# Fitting a nanobody to an acidic helix

The surface this nanobody covers on its target, an FMN-dependent NADH:quinone oxidoreductase from Bacillales, centres on a helix studded with acidic side chains. Beside it lie a polar loop and a few hydrophobic residues from nearby strands.

Target sequence: MNILQLMAHPDYNNQKRAANRLADVALETLQEKLNGQGTIEVLNIYDPNNFIPQITADTLNFTNPNEMSAERLKNHEAQYKLIKQWKSADYIYIYMPLHNWNVPAKFKDYLDNILTARETFKYTETGSVGLMSDETTKVTFILTSGSEYDTNYRYVNLDIAPQYMRGVLHMMGINQMKLIRAQGLDIFTNDKEEIMKSAEKELVGYINSQSF

Starting nanobody: QVQLQESGGGLVQAGGSLRLSCAASGRTFSINAMGWFRQAPGKEREFVAAIGWLGRYKKYVDSVKGRFTISRDNSKNTVYLEMNSLKPEDTAVYYCGAIVKRTPTIYLEEEYDYWGQGTQVTVSS

Backbone model:
Amino acid sequence: MNILQLMAHPDYNNQKRAANRLADVALETLQEKLNGQGTIEVLNIYDPNNFIPQITADTLNFTNPNEMSAERLKNHEAQYKLIKQWKSADYIYIYMPLHNWNVPAKFKDYLDNILTARETFKYTETGSVGLMSDETTKVTFILTSGSEYDTNYRYVNLDIAPQYMRGVLHMMGINQMKLIRAQGLDIFTNDKEEIMKSAEKELVGYINSQSF
Amino acid sequence: QVQLQESGGGLVQAGGSLRLSCAASGRTFSINAMGWFRQAPGKEREFVAAIGWLGRYKKYVDSVKGRFTISRDNSKNTVYLEMNSLKPEDTAVYYCGAIVKRTPTIYLEEEYDYWGQGTQVTVSS
């Protein structure tokens, strides 16, 4: 049984960032619950030591690995590693802040690497079919934001990041995504610590409800 | 940029107790776990106990379970090892270590980025 912790806050070493705090709570909760059984992998996509290649003109067409330039081969190998890590995980936990009403840009780069034909989906004559399933892969999306998006009618049309994530997962065949929010963190009348503790309690409760 | 200082070692009779302390200073907000290792004369350093920075996850080597307790005090950036029912085979230099990366394997020596200088624990028969 394999767990993947994907961290996507640009300030990747700062434990006080809401997304990182939730990821740290989840990591220790998972470690305690698993008690040495199975594996947990942590990928911090903004850590410069974790190479996440971007899509470029060189990567758009299939090239035989024996014919790749050194740069293309480096990107191909990094992409393969990311795909393998994603596909081998039974449980995936994704932690990020909302930036400009969507996912952080480098997380989009990550998704571009794992959304690969014949790896996570395939083309058919009538469209695309996912190669993963809810039976093999469970995804939890933990989203932090300064404003409120699912309960404020002024902002519901800006609640794009969860919709985008559900769409991407659907293309892979993953039809159920658990969403956990810590929102309203910058609203002056809100108790930021109470919001964080509530989100932590929800996340811990959800992890403890999982049958690993 | 993390400095670790152990204290609390000493000489004790078998069956006795000691409390080791490891105070962290510097960039302590980057610490994700702290742990204790020990090295007896002529032996390799071995894992004893570790604790996640949040204190939700603790790990012990089997030979010390039920006798040793690891804990932390966030206000002092300090981790403690309470050692009870000490045996002569617990005699070693005890080292405090810190991990500044997020890793699930806080019991592996190679994950540790910073080390203290060690404190001697001697358990007499």

Both chains are numbered sequentially, without an antibody numbering scheme. Initially, the binder's CDR1 loop meets target Q15, its CDR2 gathers around target E28 on the helix, and its CDR3 reaches both helix and strands.

Every structure and mutational effect here is computed, not measured. Each mutant is built on and compared with the parent sequence, meaning the best design so far.

## 1. R56K

Does the R56K mutant hold the target as well as before? Yes, about as well, the prediction says, and the parent sequence stays.

In CDR2, arginine rests against target V25 and E28. Lysine keeps the backbone hydrogen bond to E28 but leaves V25 for target T29 and a salt bridge with E32. Either long, positive side chain seems to suit this acidic helix.

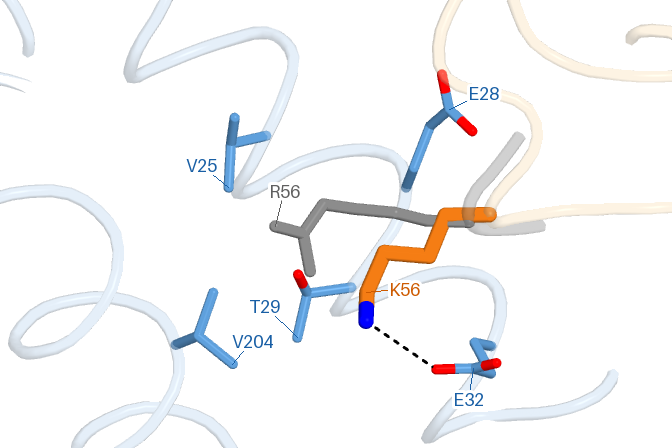
R56K, with the old side chain in gray, the new in orange, and target V25, E28, T29 and E32 in blue. Here and below, any dashes link polar atoms that lie close in one sampled model; the text counts only contacts that most of the models share.

## 2. R102H

Is the R102H mutant a weaker or stronger partner? Neither, by prediction, so arginine stays.

This CDR3 arginine touches target M7, hydrogen bonds to the Y12 backbone and forms a salt bridge with D24. Histidine hydrogen bonds to D24 instead and nestles among target M7, A23, L27 and V42. Broader packing may offset the lost salt bridge.

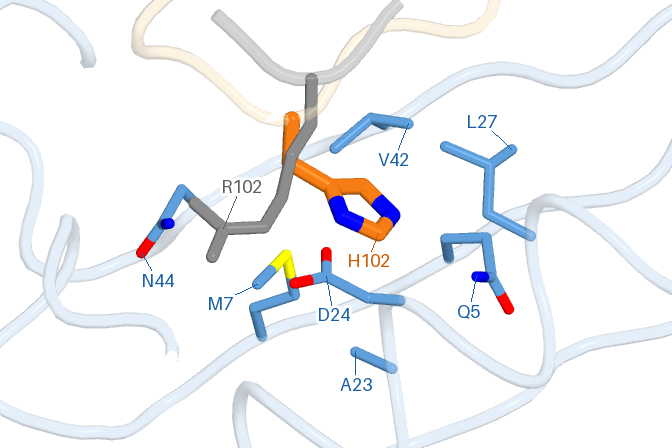
R102H among target M7, A23, D24, L27 and V42.

## 3. R56Y

Does R56Y compromise binding relative to the parent sequence? Yes, predicted binding falls, and the mutation is dropped.

Arginine lies along target V25 and E28, but the tyrosine mutant cannot be placed reliably. A rigid, neutral ring may be a poor substitute for a flexible positive chain here.

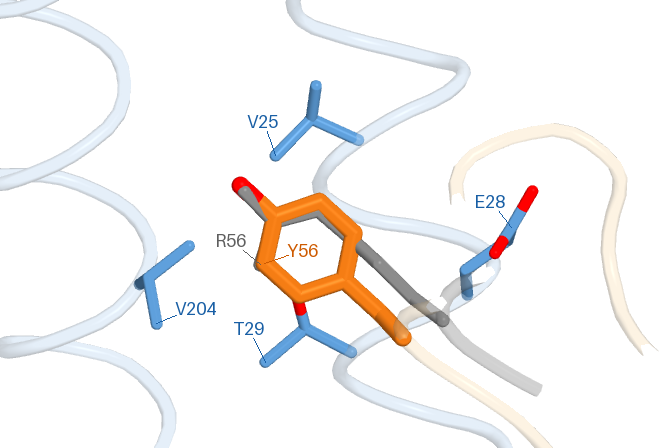
R56Y near target V25, E28, T29 and V204.

## 4. L54F

Would a colleague be right to expect poorer binding from L54F? No, it is predicted to bind more strongly and becomes the parent sequence.

The CDR2 leucine covers target D24, V25 and E28. Phenylalanine keeps these contacts and extends to target Q15 and R21, so wider coverage probably helps. Binder F29 also gains contact with target N14, and binder R102 with target V42.

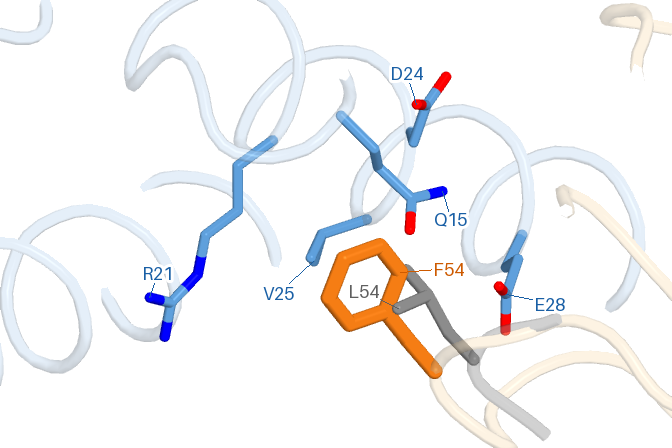
L54F beside target Q15, R21, D24, V25 and E28.

## 5. G52S, F54L and Y57L

With G52S, F54L and Y57L, does the binder hold on as well as before? No, its predicted grip is far weaker, and all three are discarded.

No dependable pose emerges. In the parent sequence, G52 grazes target E28, while Y57 lies across target E28, Q31 and E32. F54L reverses the previous gain, but the cost cannot be divided among these CDR2 changes.

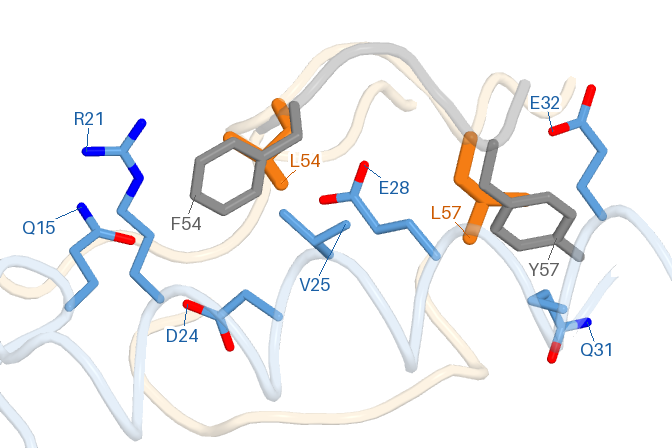
F54L and Y57L with target R21, D24, V25, E28, Q31 and E32.

## 6. I31V and Y57L

Do I31V and Y57L make a weaker or stronger partner? Much weaker, the prediction suggests, so neither is kept.

Valine in CDR1 only brushes target Q15, as isoleucine does, and leucine meets the same target residues as tyrosine: E28, Q31 and E32. These contacts do not explain the loss.

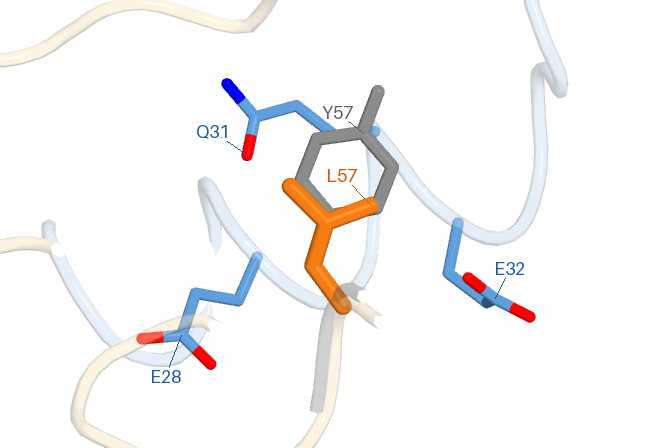
Y57L beside target E28, Q31 and E32.

## 7. R56S

Does R56S compromise binding? Yes, severely in the prediction, and the parent sequence stands.

The mutant's position on the target is uncertain. Serine lacks both the reach that lets arginine lie along target V25 and E28 and the charge arginine shares with lysine, and either loss could matter.

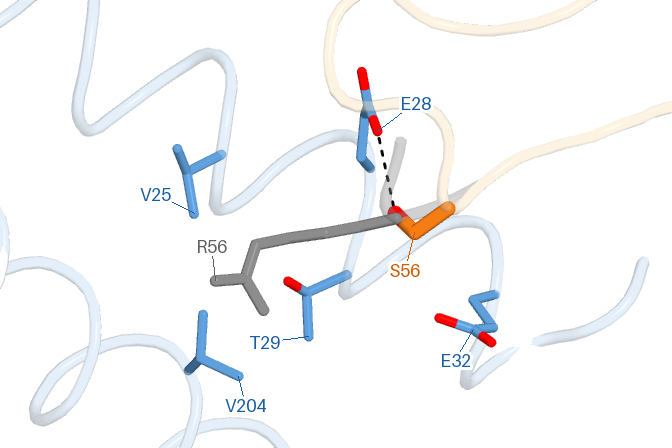
R56S near target V25, E28, T29 and E32.

## 8. F29Y and F54I

Is it true that F29Y with F54I binds more poorly than the parent sequence? No, computed binding improves, and both mutations carry forward.

In CDR1, tyrosine trades packing against target N14 and K16 for a backbone hydrogen bond to Q15. Isoleucine keeps target D24, V25 and E28 but releases Q15 and R21. Neighbouring binder W53 loses its hydrogen bond to target Q15, settles against R21 and D24, and hydrogen bonds to D24. The smaller isoleucine may make room for this tryptophan, though neither mutation is tested alone.

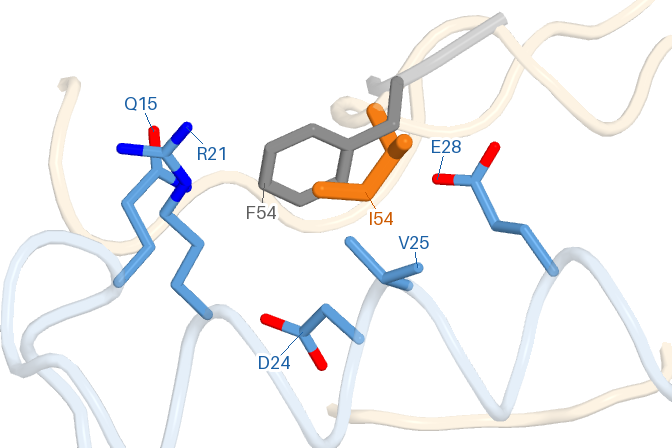
F54I beside target Q15, R21, D24, V25 and E28.

## 9. Y29F and R56S

Does a mutant with Y29F and R56S keep its hold on the target? It is predicted to hold less well, and is set aside.

Binder residue 29 keeps its backbone hydrogen bond to target Q15. Serine hydrogen bonds to target E28 but gives up arginine's packing against E28, T29 and V204, plus a hydrogen bond to T29. Given mutant 7, serine is the likelier cause.

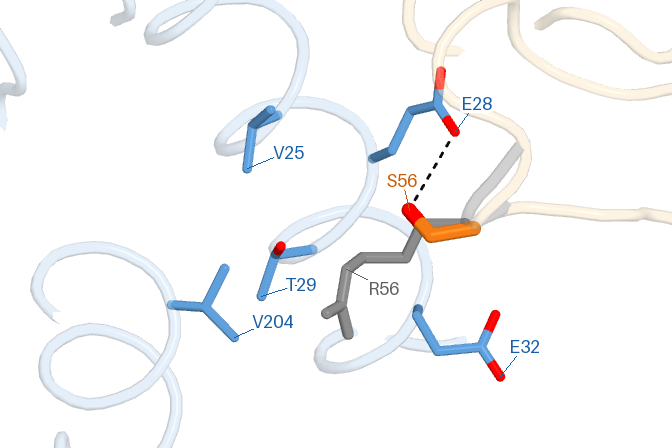
R56S with target E28, T29, E32 and V204.

## 10. R56G and P104N

Is the binder a weaker or stronger partner with R56G and P104N? Far weaker, as modelled, so both are dropped.

There is no trustworthy pose to inspect. Glycine removes the side chain that reaches target T29 and V204, while asparagine replaces a CDR3 proline resting on target I40. Both could also loosen their loops.

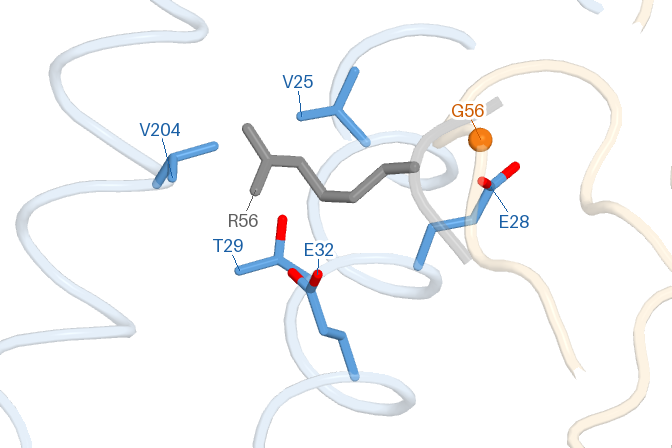
R56G laid onto the parent sequence's pose, near target E28, T29 and V204.

## 11. R56Y, Y57S and T105H

Do R56Y, Y57S and T105H compromise binding? Yes, predicted binding drops sharply, and none is retained.

The new tyrosine touches target V25 and E28 but misses T29 and V204. Serine hydrogen bonds to target Q31 and E32 while losing the old ring's packing against E32. In CDR3, histidine loses threonine's faint contact with target Q31. The new hydrogen bonds apparently cannot make up for what is removed.

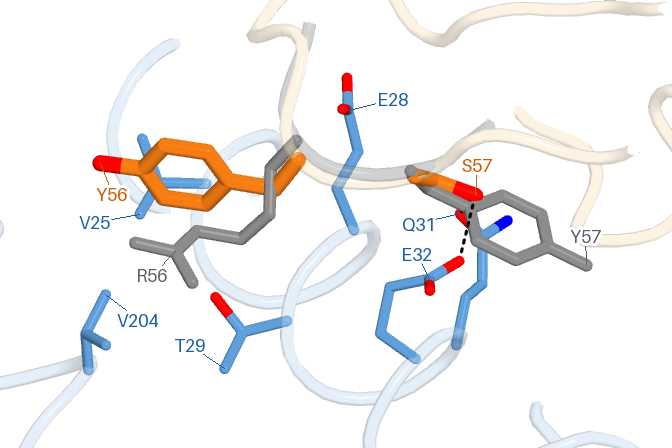
R56Y and Y57S with target V25, E28, T29, Q31, E32 and V204.

## 12. Y57H

Should we expect Y57H to bind more poorly than the parent sequence? Yes, it is predicted to, and tyrosine stays.

Histidine still lies against target E28 and Q31, but swaps packing against E32 for a hydrogen bond. The backbone of binder K58 also bonds to target E32, while binder R56 loses its hydrogen bond to target T29. The exchange seems unfavorable in this setting.

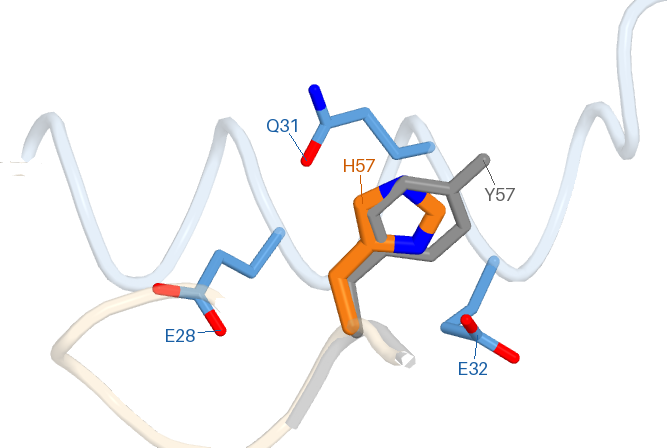
Y57H beside target E28, Q31 and E32.

## 13. Y29F, N32S and Y57H

With Y29F, N32S and Y57H, does the binder hold on as well as before? Yes, and even better by prediction, making this the new parent sequence.

Phenylalanine lies against target N14 and K16 and adds a backbone-to-backbone hydrogen bond with Q15. Binder residue 32, also in CDR1, shifts from grazing target D24 to grazing E28. Histidine repeats its contacts from mutant 12. Elsewhere, binder V100 gains target N13, while binder R102 loses target Y12 and V42.

Since Y57H alone is unfavorable, the gain probably comes from the CDR1 changes or from the combination.

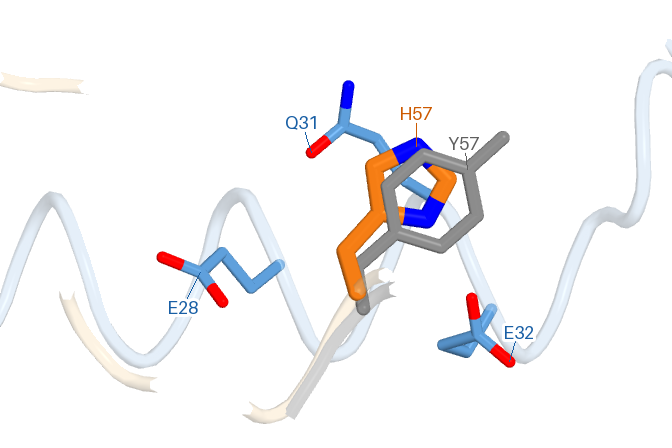
Y57H with target E28, Q31 and E32.

## 14. S32L and P104L

Do S32L and P104L give a weaker or stronger partner? A much weaker one, the modelling suggests, and neither carries forward.

Binder L32 only skims target Q15, D24 and E28. Binder L104 reaches target L34, T39 and I40 but loses proline's backbone hydrogen bond to Q31. Binder V100 and R102 also lose packing against target N13 and D24, respectively, suggesting a disturbed CDR3.

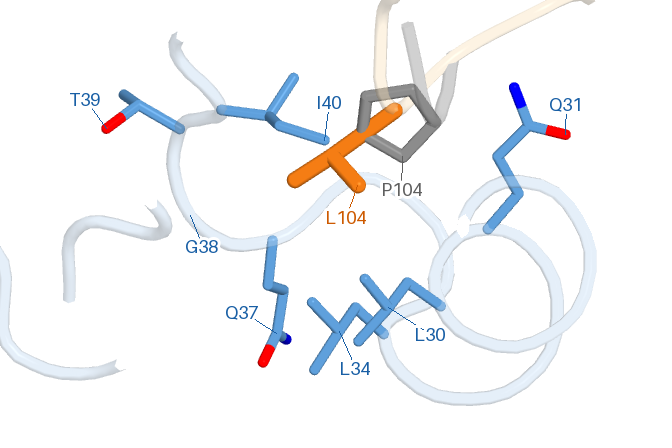
P104L, with the old binder laid onto the new pose, near target Q31, L34, T39 and I40.

## 15. R102A

Does R102A compromise binding? Yes, the predicted loss is large, so arginine stays.

The mutant has no reliable placement. Alanine is too short to reproduce arginine's packing against target M7 and cannot pair with target D24. Histidine offers both packing and a polar bond in mutant 2, which may be why it is tolerated.

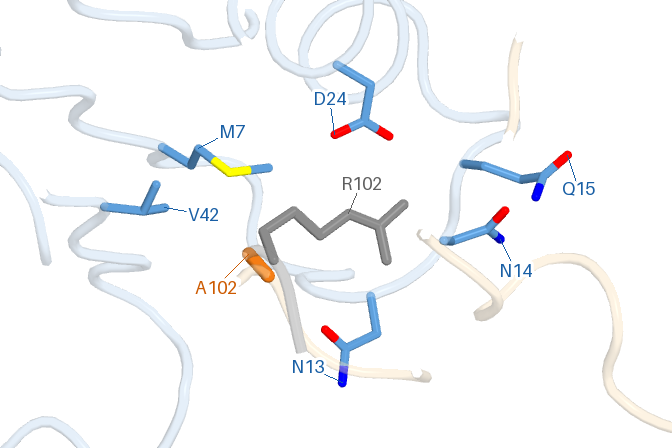
R102A laid onto the parent sequence's pose, near target M7, D24 and V42.

## 16. F29R, H57D and P104L

Would it be fair to expect poorer binding from F29R, H57D and P104L? Yes, far poorer as computed, and the parent sequence is unchanged.

Without a credible pose, the reasons are tentative. Arginine brings positive charge toward target K16, aspartate brings negative charge toward target E28 and E32, and leucine replaces the proline beside target I40. Any of these could contribute.

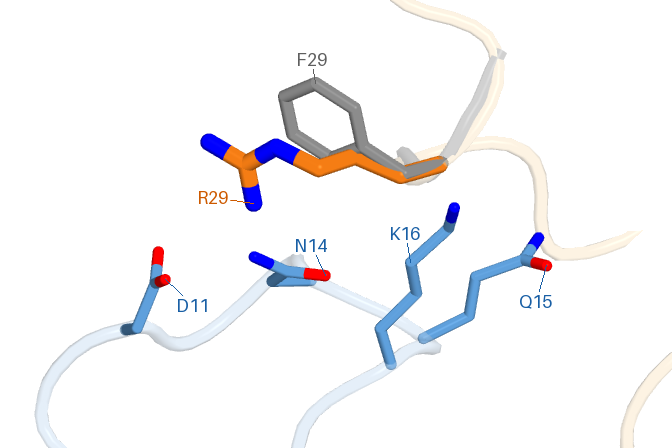
F29R laid onto the parent sequence's pose, near target D11, N14, Q15 and K16.

## 17. G55F and R102L

Does the binder hold on as well with G55F and R102L? No, it is predicted to hold far less well, and both are rejected.

Again the bound arrangement is unresolved. Binder G55 hydrogen bonds to target E28 through its backbone, and a bulky ring might distort that part of CDR2. Leucine, unlike arginine or histidine, has no polar side chain for target D24.

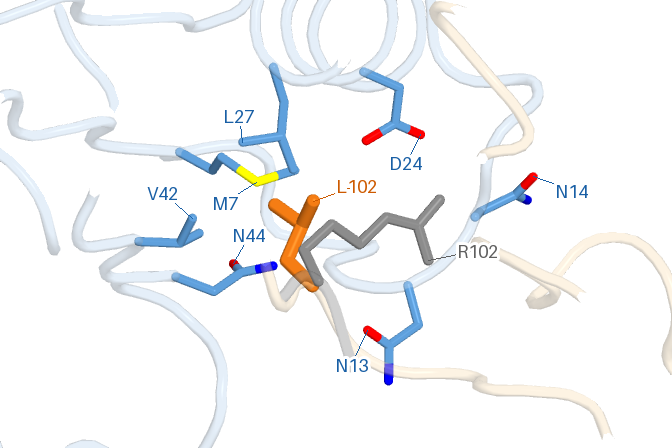
R102L laid onto the parent sequence's pose, near target M7, D24, L27 and V42.

## What this target wants

The best design is mutant 13, with a confidently modelled interface and far better predicted binding than the start. Its net changes are N32S, L54I and Y57H.

Final sequence: QVQLQESGGGLVQAGGSLRLSCAASGRTFSISAMGWFRQAPGKEREFVAAIGWIGRHKKYVDSVKGRFTISRDNSKNTVYLEMNSLKPEDTAVYYCGAIVKRTPTIYLEEEYDYWGQGTQVTVSS

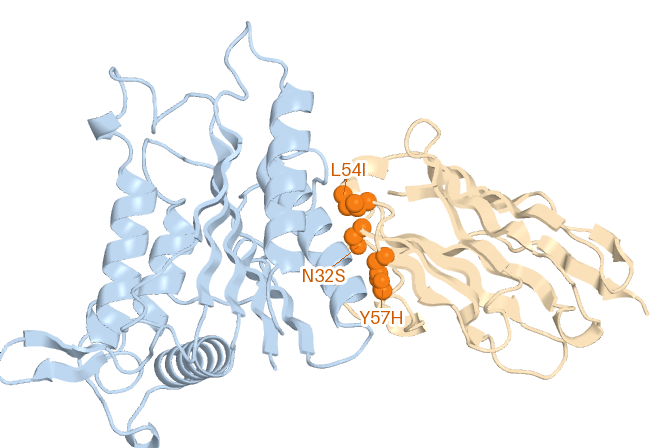
The final complex, with the target pale blue, the binder pale orange and side chains that differ from the start as orange spheres.

The predictions favor a CDR2 whose backbone, from binder positions 53 to 57, surrounds target E28 with hydrogen bonds. Binder W53 lies against target R21 and D24, while position 54 suits a hydrophobic side chain over target V25: phenylalanine improves on leucine, and isoleucine does better still in combination with F29Y. Binder position 56 prefers a long, positive arginine or lysine. At 57, the favored designs have a polar ring, with histidine succeeding only alongside CDR1 changes.

On the flanks, the favored binders keep an aromatic residue at 29 beside the target's loop, a small polar residue at 32, and proline at 104 against target I40. Binder position 102 appears to need both packing against target M7 and a polar bond to D24, which arginine or histidine supplies.

The predictions argue most directly against serine or tyrosine at binder position 56 and alanine at 102. Replacing binder G55 or P104, or putting leucine, serine or aspartate at 57, also looks risky, though those changes appear only in combinations.